# Redesigning a minibinder for an ACT domain-containing protein

The target is an ACT domain-containing protein from Candidatus Micrarchaeota.

Target sequence: MKTIVISADDKVGLLADISYLLAKAKINIETICVDVFSGRAVISLEVTDPVKGKQVVEAGGYKVEDLNAVVIKINEKDLSKVTKQLTDEGLKVQNVQVLAKDNHEMVYSMVVDKPKRANTLLQPHLITNKSYY

Starting binder: MKFRGVKDKATGKLLVRILRDDGTRLKFIYDKGRVVFIYIKGDEVKRLTFEVEEPMTLGTLIAFAEKYSDELIEAVKNQ

Predicted starting complex, target first:
């Protein structure tokens, strides 16, 4: 998995600070997706070294999600449907957390035993799903 | 607000796209020392092209877009 996910309060210079931390460690950013929900930023980065990237961003004072986490944006009423979809496919789901909330839309982080499979199953809901429109 | 950035592997160009809460869309396209800034709101489409002295990475374009979007919006509106 090449992706790291950061959640933080939105502030001036947030993206610059994260970009600087990674650049200092010589970690290239290949893609970025940022969604801001009621003042909370959820930042997904594809980077050349996700293990080191997580370490350096955490050392900079930011909360970084488990590298085995799947991060989705769904209506809060659909959480049980999504978790059932994963467990029906034989995945183990734990540590479900809310990273951000916007009205009835929630950004959930879920640690799973098979993150590549989970990302495939939940592809339409991923916060990294395609460019915005 | 939504913010998307990518390096185009085929061309090497850098692209940052921003959707603001008020529906304004911004695009930053970097290639070989040149930035094309595009402002889109409703029927209004405006652009500004400028050169930068230092080569950019996606990370520096992200930081640039975060810092200068408001200034560039004003600049493109005053053309």
């Amino acid at each position: 998995m090449k992706t790291i996910v950061i959640s933080a309060d939105d502030k001036v210079g947030l993206l610059a600070d994260i970009s600087y931390l990674l650049a200092k460690a010589k970690i290239n950013i290949e893609t970025i997706c940022v969604d801001v929900f009621s003042g909370r930023a959820v930042i997904s980065l594809e980077v050349t070294d996700p293990v080191k990237g997580k370490q350096v961003v955490e050392a900079g004072g930011y909360k970084v999600e488990d590298l085995n986490a799947v991060v989705i944006k769904i209506n809060e009423k659909d959480l049980s449907k999504v978790t059932k979809q994963l467990t029906d496919e034989g995945l183990k789901v734990q540590n479900v957390q809310v990273l951000a909330k916007d009205n009835h839309e929630m950004v959930y982080s879920m640690v799973v035993d098979k993150p590549k499979r989970a990302n495939t199953l939940l592809q339409p809901h991923l916060i990294t799903n395609k460019s915005y429109y | 607000m939504k913010f998307r950035g990518v390096k185009d592997k085929a061309t090497g160009k850098l692209l940052v796209r921003i959707l603001r809460d008020d529906g304004t869309r911004l695009k930053f396209i970097y290639d070989k020392g040149r930035v094309v800034f595009i402002y889109i709101k409703g029927d209004e489409v405006k652009r500004l092209t400028f050169e930068v002295e230092e080569p950019m990475t996606l990370g520096t374009l992200i930081a640039f877009a975060e810092k200068y979007s408001d200034e560039l919006i004003e600049a493109v509106k005053n053309q």

Every structure and outcome here is a computed prediction, with nothing measured in a lab.

## Round 1: Lys2Ile and Ile62Trp

With Lys2Ile and Ile62Trp, the design ranks far worse than the starting baseline. Position 2, on the binder's first strand, leaves target Asp35 for Tyr132. On the binder's helix, the bulky Trp62 reaches target Val34, Ile43 and Leu45 but loses Ile29. Either swap could be responsible.

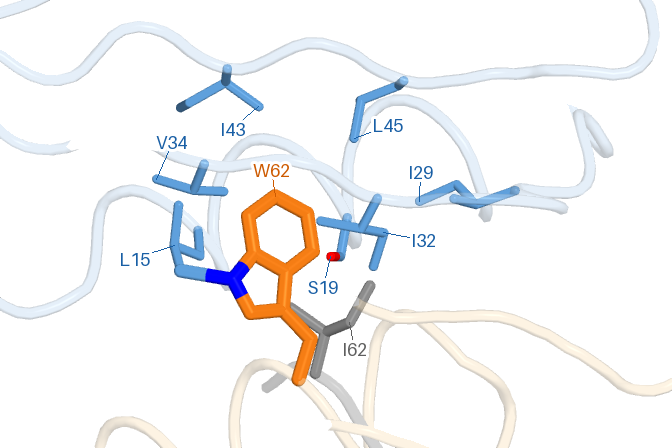
Ile62Trp near target Leu15, Ile29 and Ile32, with the old side chain gray, the new one orange and the target's residues blue. In every panel, a dashed line is a polar contact in that particular model; some don't hold up in repeat predictions, and the text doesn't count them.

## Round 2: Glu66Asp

Glu66Asp increases predicted affinity and becomes the baseline. The glutamate already hydrogen-bonds to the backbone of target Leu14, Leu15 and Ala16, at the start of a helix. Aspartate keeps those bonds and adds Gly13, while binder Lys67 settles against target Ala16. Exposed backbone NH groups at a helix start welcome a carboxylate, and the shorter side chain probably holds it more neatly.

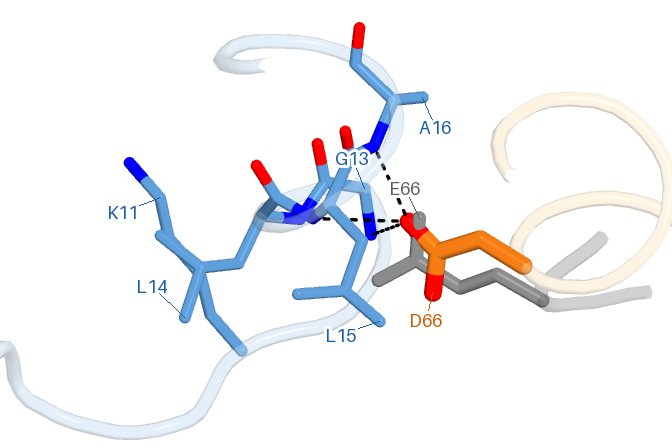
Glu66Asp beside target Gly13, Leu14, Leu15 and Ala16.

## Round 3: Arg4His and Asp66Asn

The modelled interface deteriorates sharply under Arg4His and Asp66Asn. On the first strand, His4 touches only target Tyr133, giving up arginine's salt bridge to Asp35 and contact with Cys33. Neutral Asn66 loses the hydrogen bonds to the target helix. That hints that the negative charge matters, though the paired swap prevents a clean test.

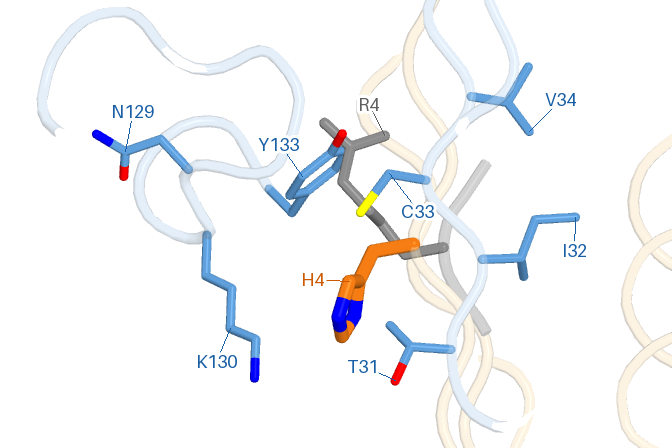
Arg4His near target Cys33, Val34 and Tyr133.

## Round 4: Arg4Tyr and Ile40Arg

Arg4Tyr with Ile40Arg ranks better, and both join the baseline. Tyr4 lies against target Cys33, Lys130 and Tyr133, and binder Lys2 takes over the salt bridge to target Asp35. Position 40, on the fourth strand, has no lasting target contact before or after. The aromatic ring seems the likelier contributor, but neither swap is tested alone.

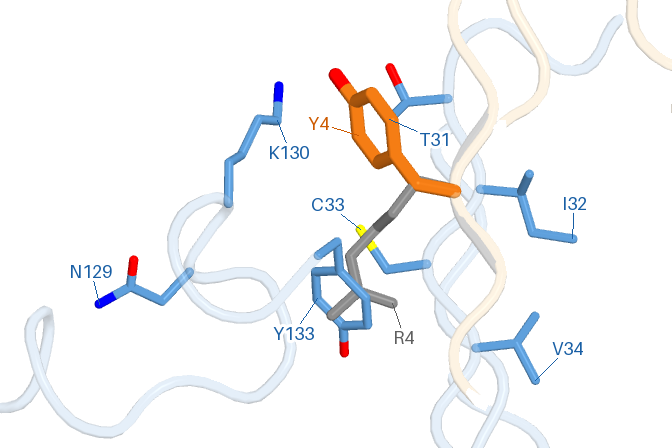
Arg4Tyr among target Cys33, Lys130 and Tyr133.

## Round 5: Lys2Val

Predicted affinity decreases steeply with Lys2Val. Lysine pairs with target Asp35 and rests against Tyr132 and Tyr133, whereas valine keeps only Tyr133. The salt bridge and long reach apparently outweigh any repulsion from nearby target Lys73.

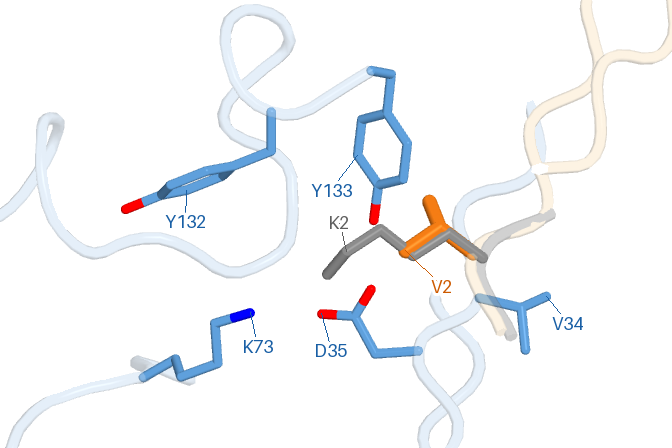
Lys2Val with target Asp35, Lys73, Tyr132 and Tyr133.

## Round 6: Leu58Met and Ile62Met

Two helix swaps, Leu58Met and Ile62Met, rank worse than the baseline. Met58 trades target Glu30 for Ile32, and Met62 trades Ile29 for Ser19. Both stay hydrophobic, so shape or methionine's extra flexibility may be the problem.

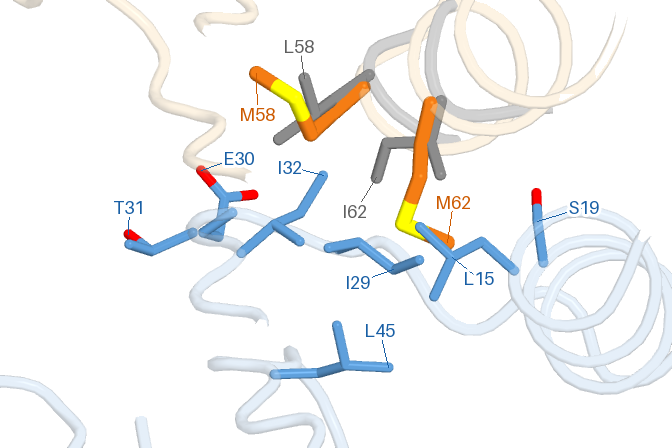
Leu58Met and Ile62Met facing target Leu15, Ser19, Ile29 and Ile32.

## Round 7: Lys7Arg and Arg17Lys

Lys7Arg and Arg17Lys leave the ranking about level, so the baseline stays. Arg7 keeps the backbone bond to target Glu30 and adds a salt bridge to it. On the second strand, Lys17 still hydrogen-bonds to the backbone of target Tyr133. The new bridge brings no net gain, perhaps because exposed ion pairs compete with water.

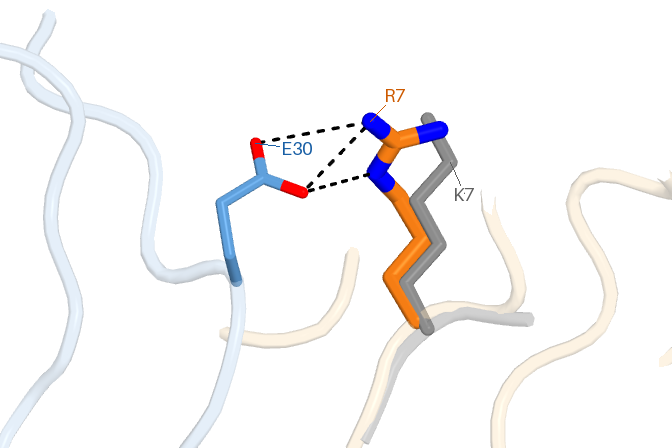
Lys7Arg next to target Glu30.

## Round 8: Ile62Lys and Ala63Val

Combining Ile62Lys with Ala63Val makes the modelled interface deteriorate badly. Val63 touches target Ala16 just as alanine does, but Lys62 keeps only Leu15, losing Ile29 and Ile32. Placing a charge on this hydrophobic patch is the more plausible cost.

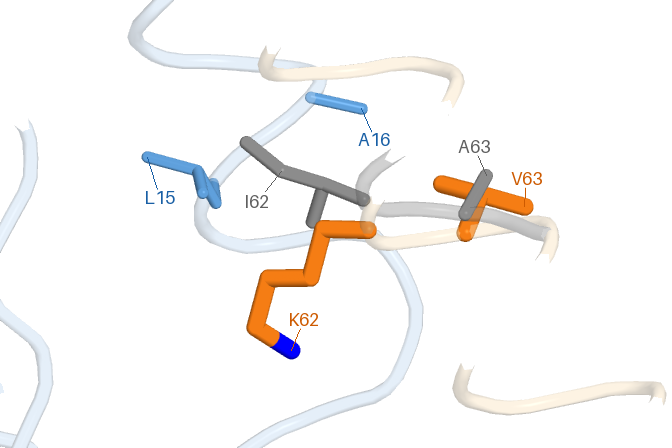
Ile62Lys and Ala63Val near target Leu15 and Ala16, with the old binder laid onto the new pose.

## Round 9: Gly5Thr and Lys7Arg

Gly5Thr plus Lys7Arg ranks far worse. In the baseline, these positions pair backbone to backbone with target Ile32 and Glu30; the variant cannot be placed reliably, so its contacts are unknown. Since Arg7 is tolerated in round 7, suspicion falls on Thr5, whose branched side chain may not fit where glycine sits.

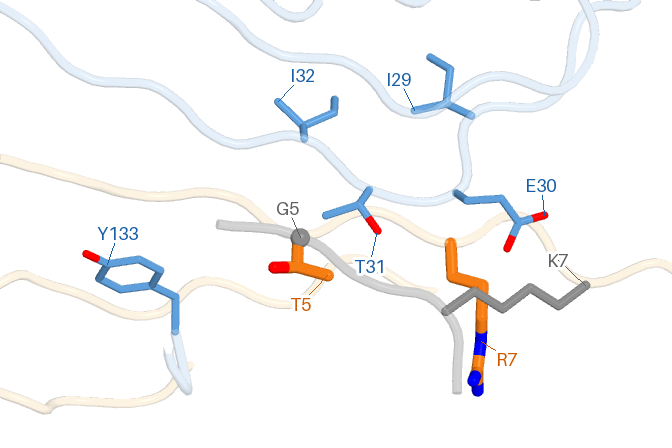
Gly5Thr and Lys7Arg with target Glu30, Thr31 and Ile32.

## Round 10: Tyr4Gln and Leu58Phe

Tyr4Gln and Leu58Phe bring a large decrease in predicted affinity. Gln4 leaves target Cys33 and Lys130, contacting Tyr132 and Tyr133 instead, while Phe58 keeps leucine's partners, target Ile29 and Glu30. Losing the ring at position 4 may be costly, though the extra bulk at 58 could also contribute.

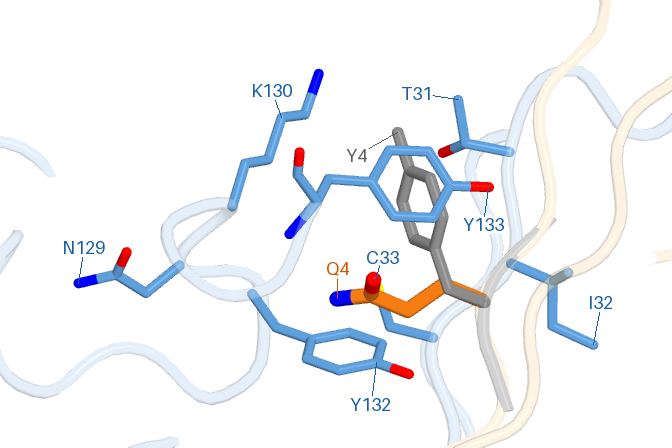
Tyr4Gln near target Cys33, Lys130, Tyr132 and Tyr133.

## Round 11: Val6Lys and Lys67Ile

Predicted affinity holds roughly steady with Val6Lys and Lys67Ile, and neither is kept. Val6 only grazes the target, and its replacement sits near the like-charged target Lys130. Ile67 still touches target Ala16 but drops the hydrogen bond to Tyr20. Both positions look peripheral.

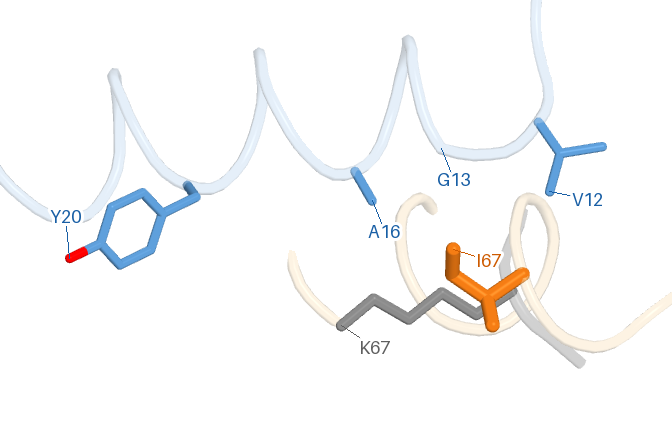
Lys67Ile beside target Ala16 and Tyr20.

## Round 12: Lys2Trp

Lys2Trp ranks far below the baseline. The indole contacts target Cys33 and Tyr132 but cannot form the Asp35 salt bridge, and binder Tyr4 loses target Cys33 and Tyr133. Small or large, every hydrophobic replacement tried here forfeits Asp35, suggesting that the charge matters.

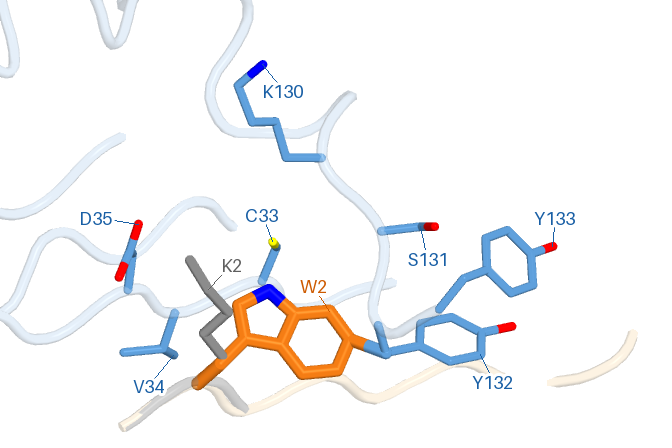
Lys2Trp among target Cys33, Asp35, Tyr132 and Tyr133.

## Round 13: Val6Ile and Ile62Leu

The modelled interface deteriorates markedly with Val6Ile and Ile62Leu. Ile6, like valine, only brushes target Glu30 and Thr31. Leu62 holds target Leu15 and Ile32 but misses Ile29, as every replacement at 62 does. Isoleucine's particular branching may matter, although it is never swapped alone.

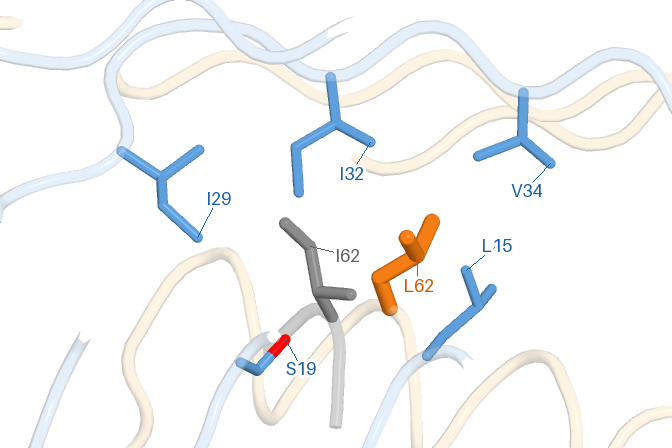
Ile62Leu facing target Leu15, Ile29 and Ile32.

## Round 14: Phe3Trp and Tyr4Trp

Enlarging both rings, through Phe3Trp and Tyr4Trp, decreases predicted affinity. Trp3 keeps target Leu15 and Val34 but loses Ile32, and Trp4 loses Cys33. Binder Lys2 also gives up its salt bridge. Adjacent indoles may be too bulky for this stretch of strand.

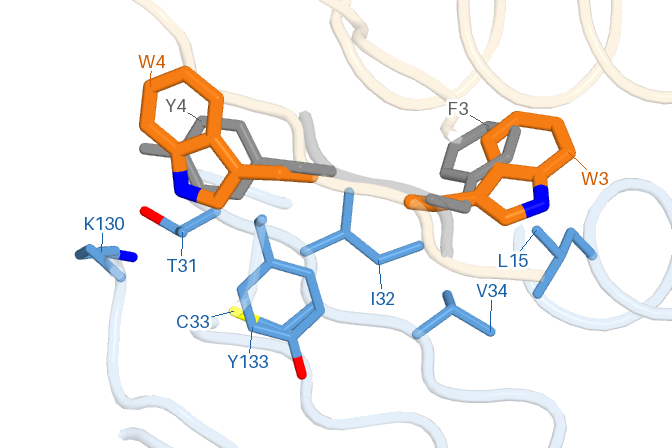
Phe3Trp and Tyr4Trp near target Leu15, Ile32, Cys33 and Val34.

## Round 15: Phe3Met

Phe3Met ranks about even with the baseline and is set aside. Methionine reproduces phenylalanine's packing against target Leu15, Ile32 and Val34, along with its backbone bond to Val34. An aromatic ring appears optional here.

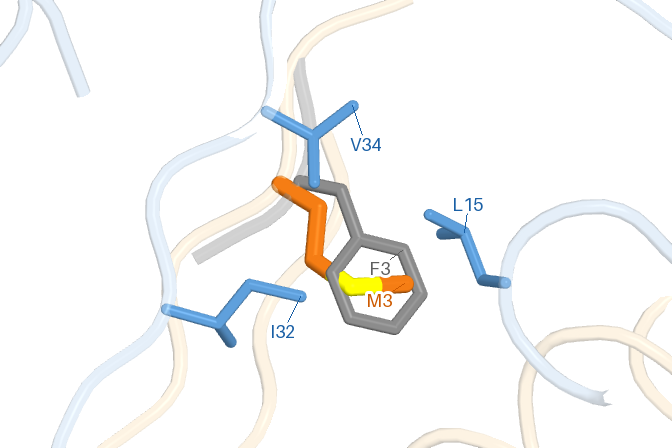
Phe3Met against target Leu15, Ile32 and Val34.

## Round 16: Lys67Arg

Little changes in predicted affinity with Lys67Arg, so lysine stays. Arginine loses the hydrogen bond to target Tyr20 and only skims Ala16. As in round 11, that bond seems dispensable.

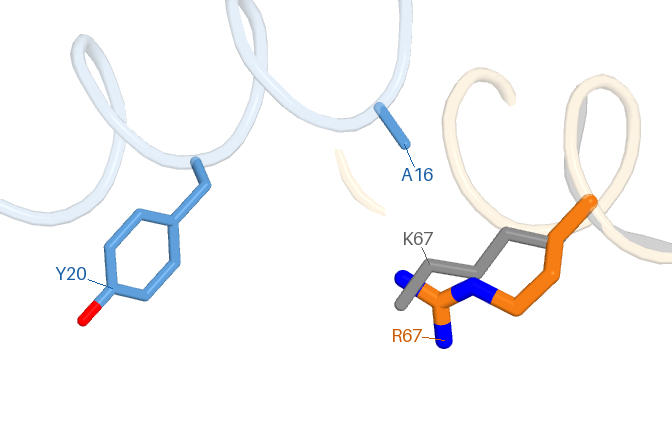
Lys67Arg near target Ala16 and Tyr20.

## Round 17: Arg17Tyr

Arg17Tyr ranks worse. Arginine hydrogen-bonds to the backbone of Tyr133, the target's last residue, while tyrosine finds no stable contact. Binder Lys7 also loses its backbone bond to target Glu30. Since lysine serves in round 7, position 17 probably needs a long, positively charged donor.

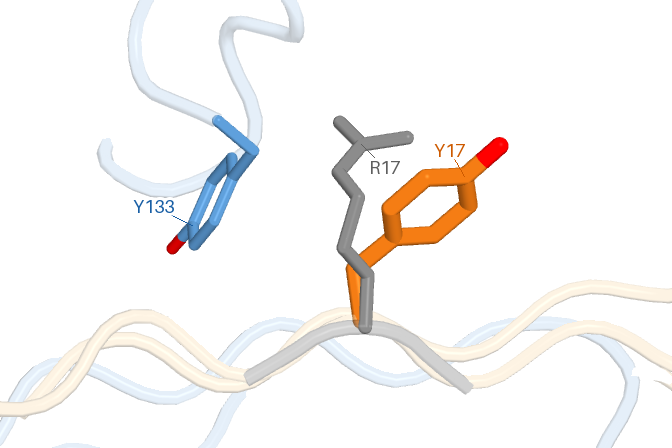
Arg17Tyr beside target Tyr133.

## Round 18: Phe3Leu

The modelled interface is about as good with Phe3Leu, which is not adopted. Leucine no longer reaches target Leu15 but preserves the Ile32 and Val34 contacts, backbone bond included. That much hydrophobic cover is apparently enough.

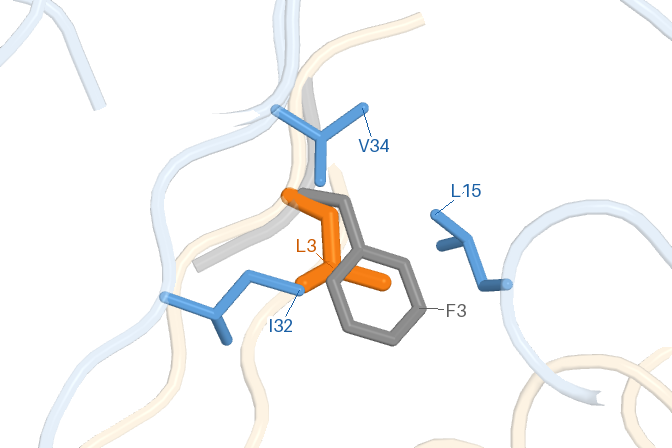
Phe3Leu with target Leu15, Ile32 and Val34.

## Round 19: Tyr4Arg and Asp66Glu

Tyr4Arg and Asp66Glu restore the starting residues, and predicted affinity decreases. Arg4 reclaims target Asp35 from binder Lys2 and gives up the ring's contacts with target Lys130 and Tyr133. Glu66 still bonds to the target helix but no longer packs against Ala16. Binder Arg40 remains, so it seems unable to sustain the gains alone.

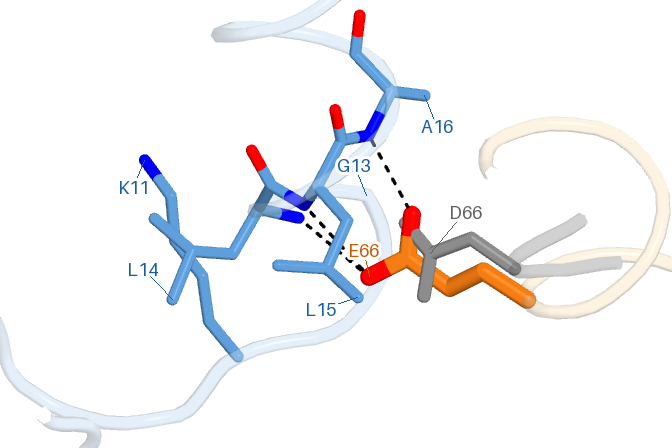
Asp66Glu beside target Gly13, Leu14, Leu15 and Ala16.

## The final design

The best design comes from round 4 and carries Arg4Tyr, Ile40Arg and Glu66Asp. It ranks far better than the start, and its interface is predicted with confidence.

Final binder: MKFYGVKDKATGKLLVRILRDDGTRLKFIYDKGRVVFIYRKGDEVKRLTFEVEEPMTLGTLIAFADKYSDELIEAVKNQ

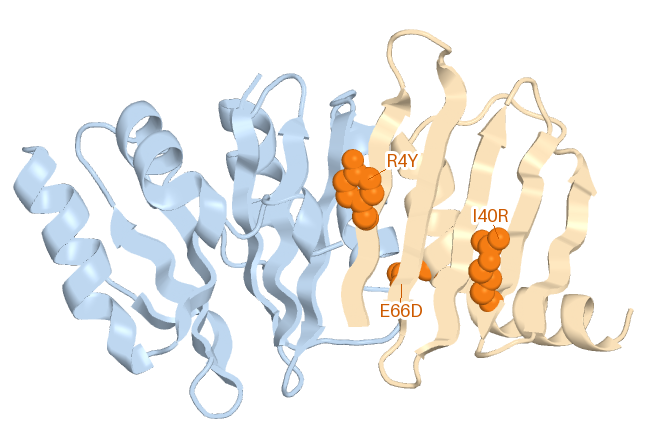
The whole final complex, with the target pale blue, the binder pale orange and side chains that differ from the start as orange spheres.

## What this target wants

The predictions favor a binder strand that pairs with the target's strand from Glu30 to Val36, through the backbones of positions 1, 3, 5 and 7. Along it, they prefer lysine at 2 for target Asp35, a hydrophobic residue at 3 (phenylalanine, methionine or leucine), tyrosine at 4 and probably glycine at 5. Arginine or lysine at 17 reaches the target's tail.

On the binder's helix, the models favor leucine at 58 and isoleucine at 62 over the target's patch of Leu15, Ile29 and Ile32, though the evidence comes from paired swaps. Aspartate at 66 caps the target helix and is the only gain shown in isolation. Positions 6 and 67 look more forgiving.

The predictions argue against hydrophobic residues at 2, tyrosine at 17 and, less directly, tryptophans at 3 and 4, branching at 5, charge or bulk at 62 and a neutral residue at 66.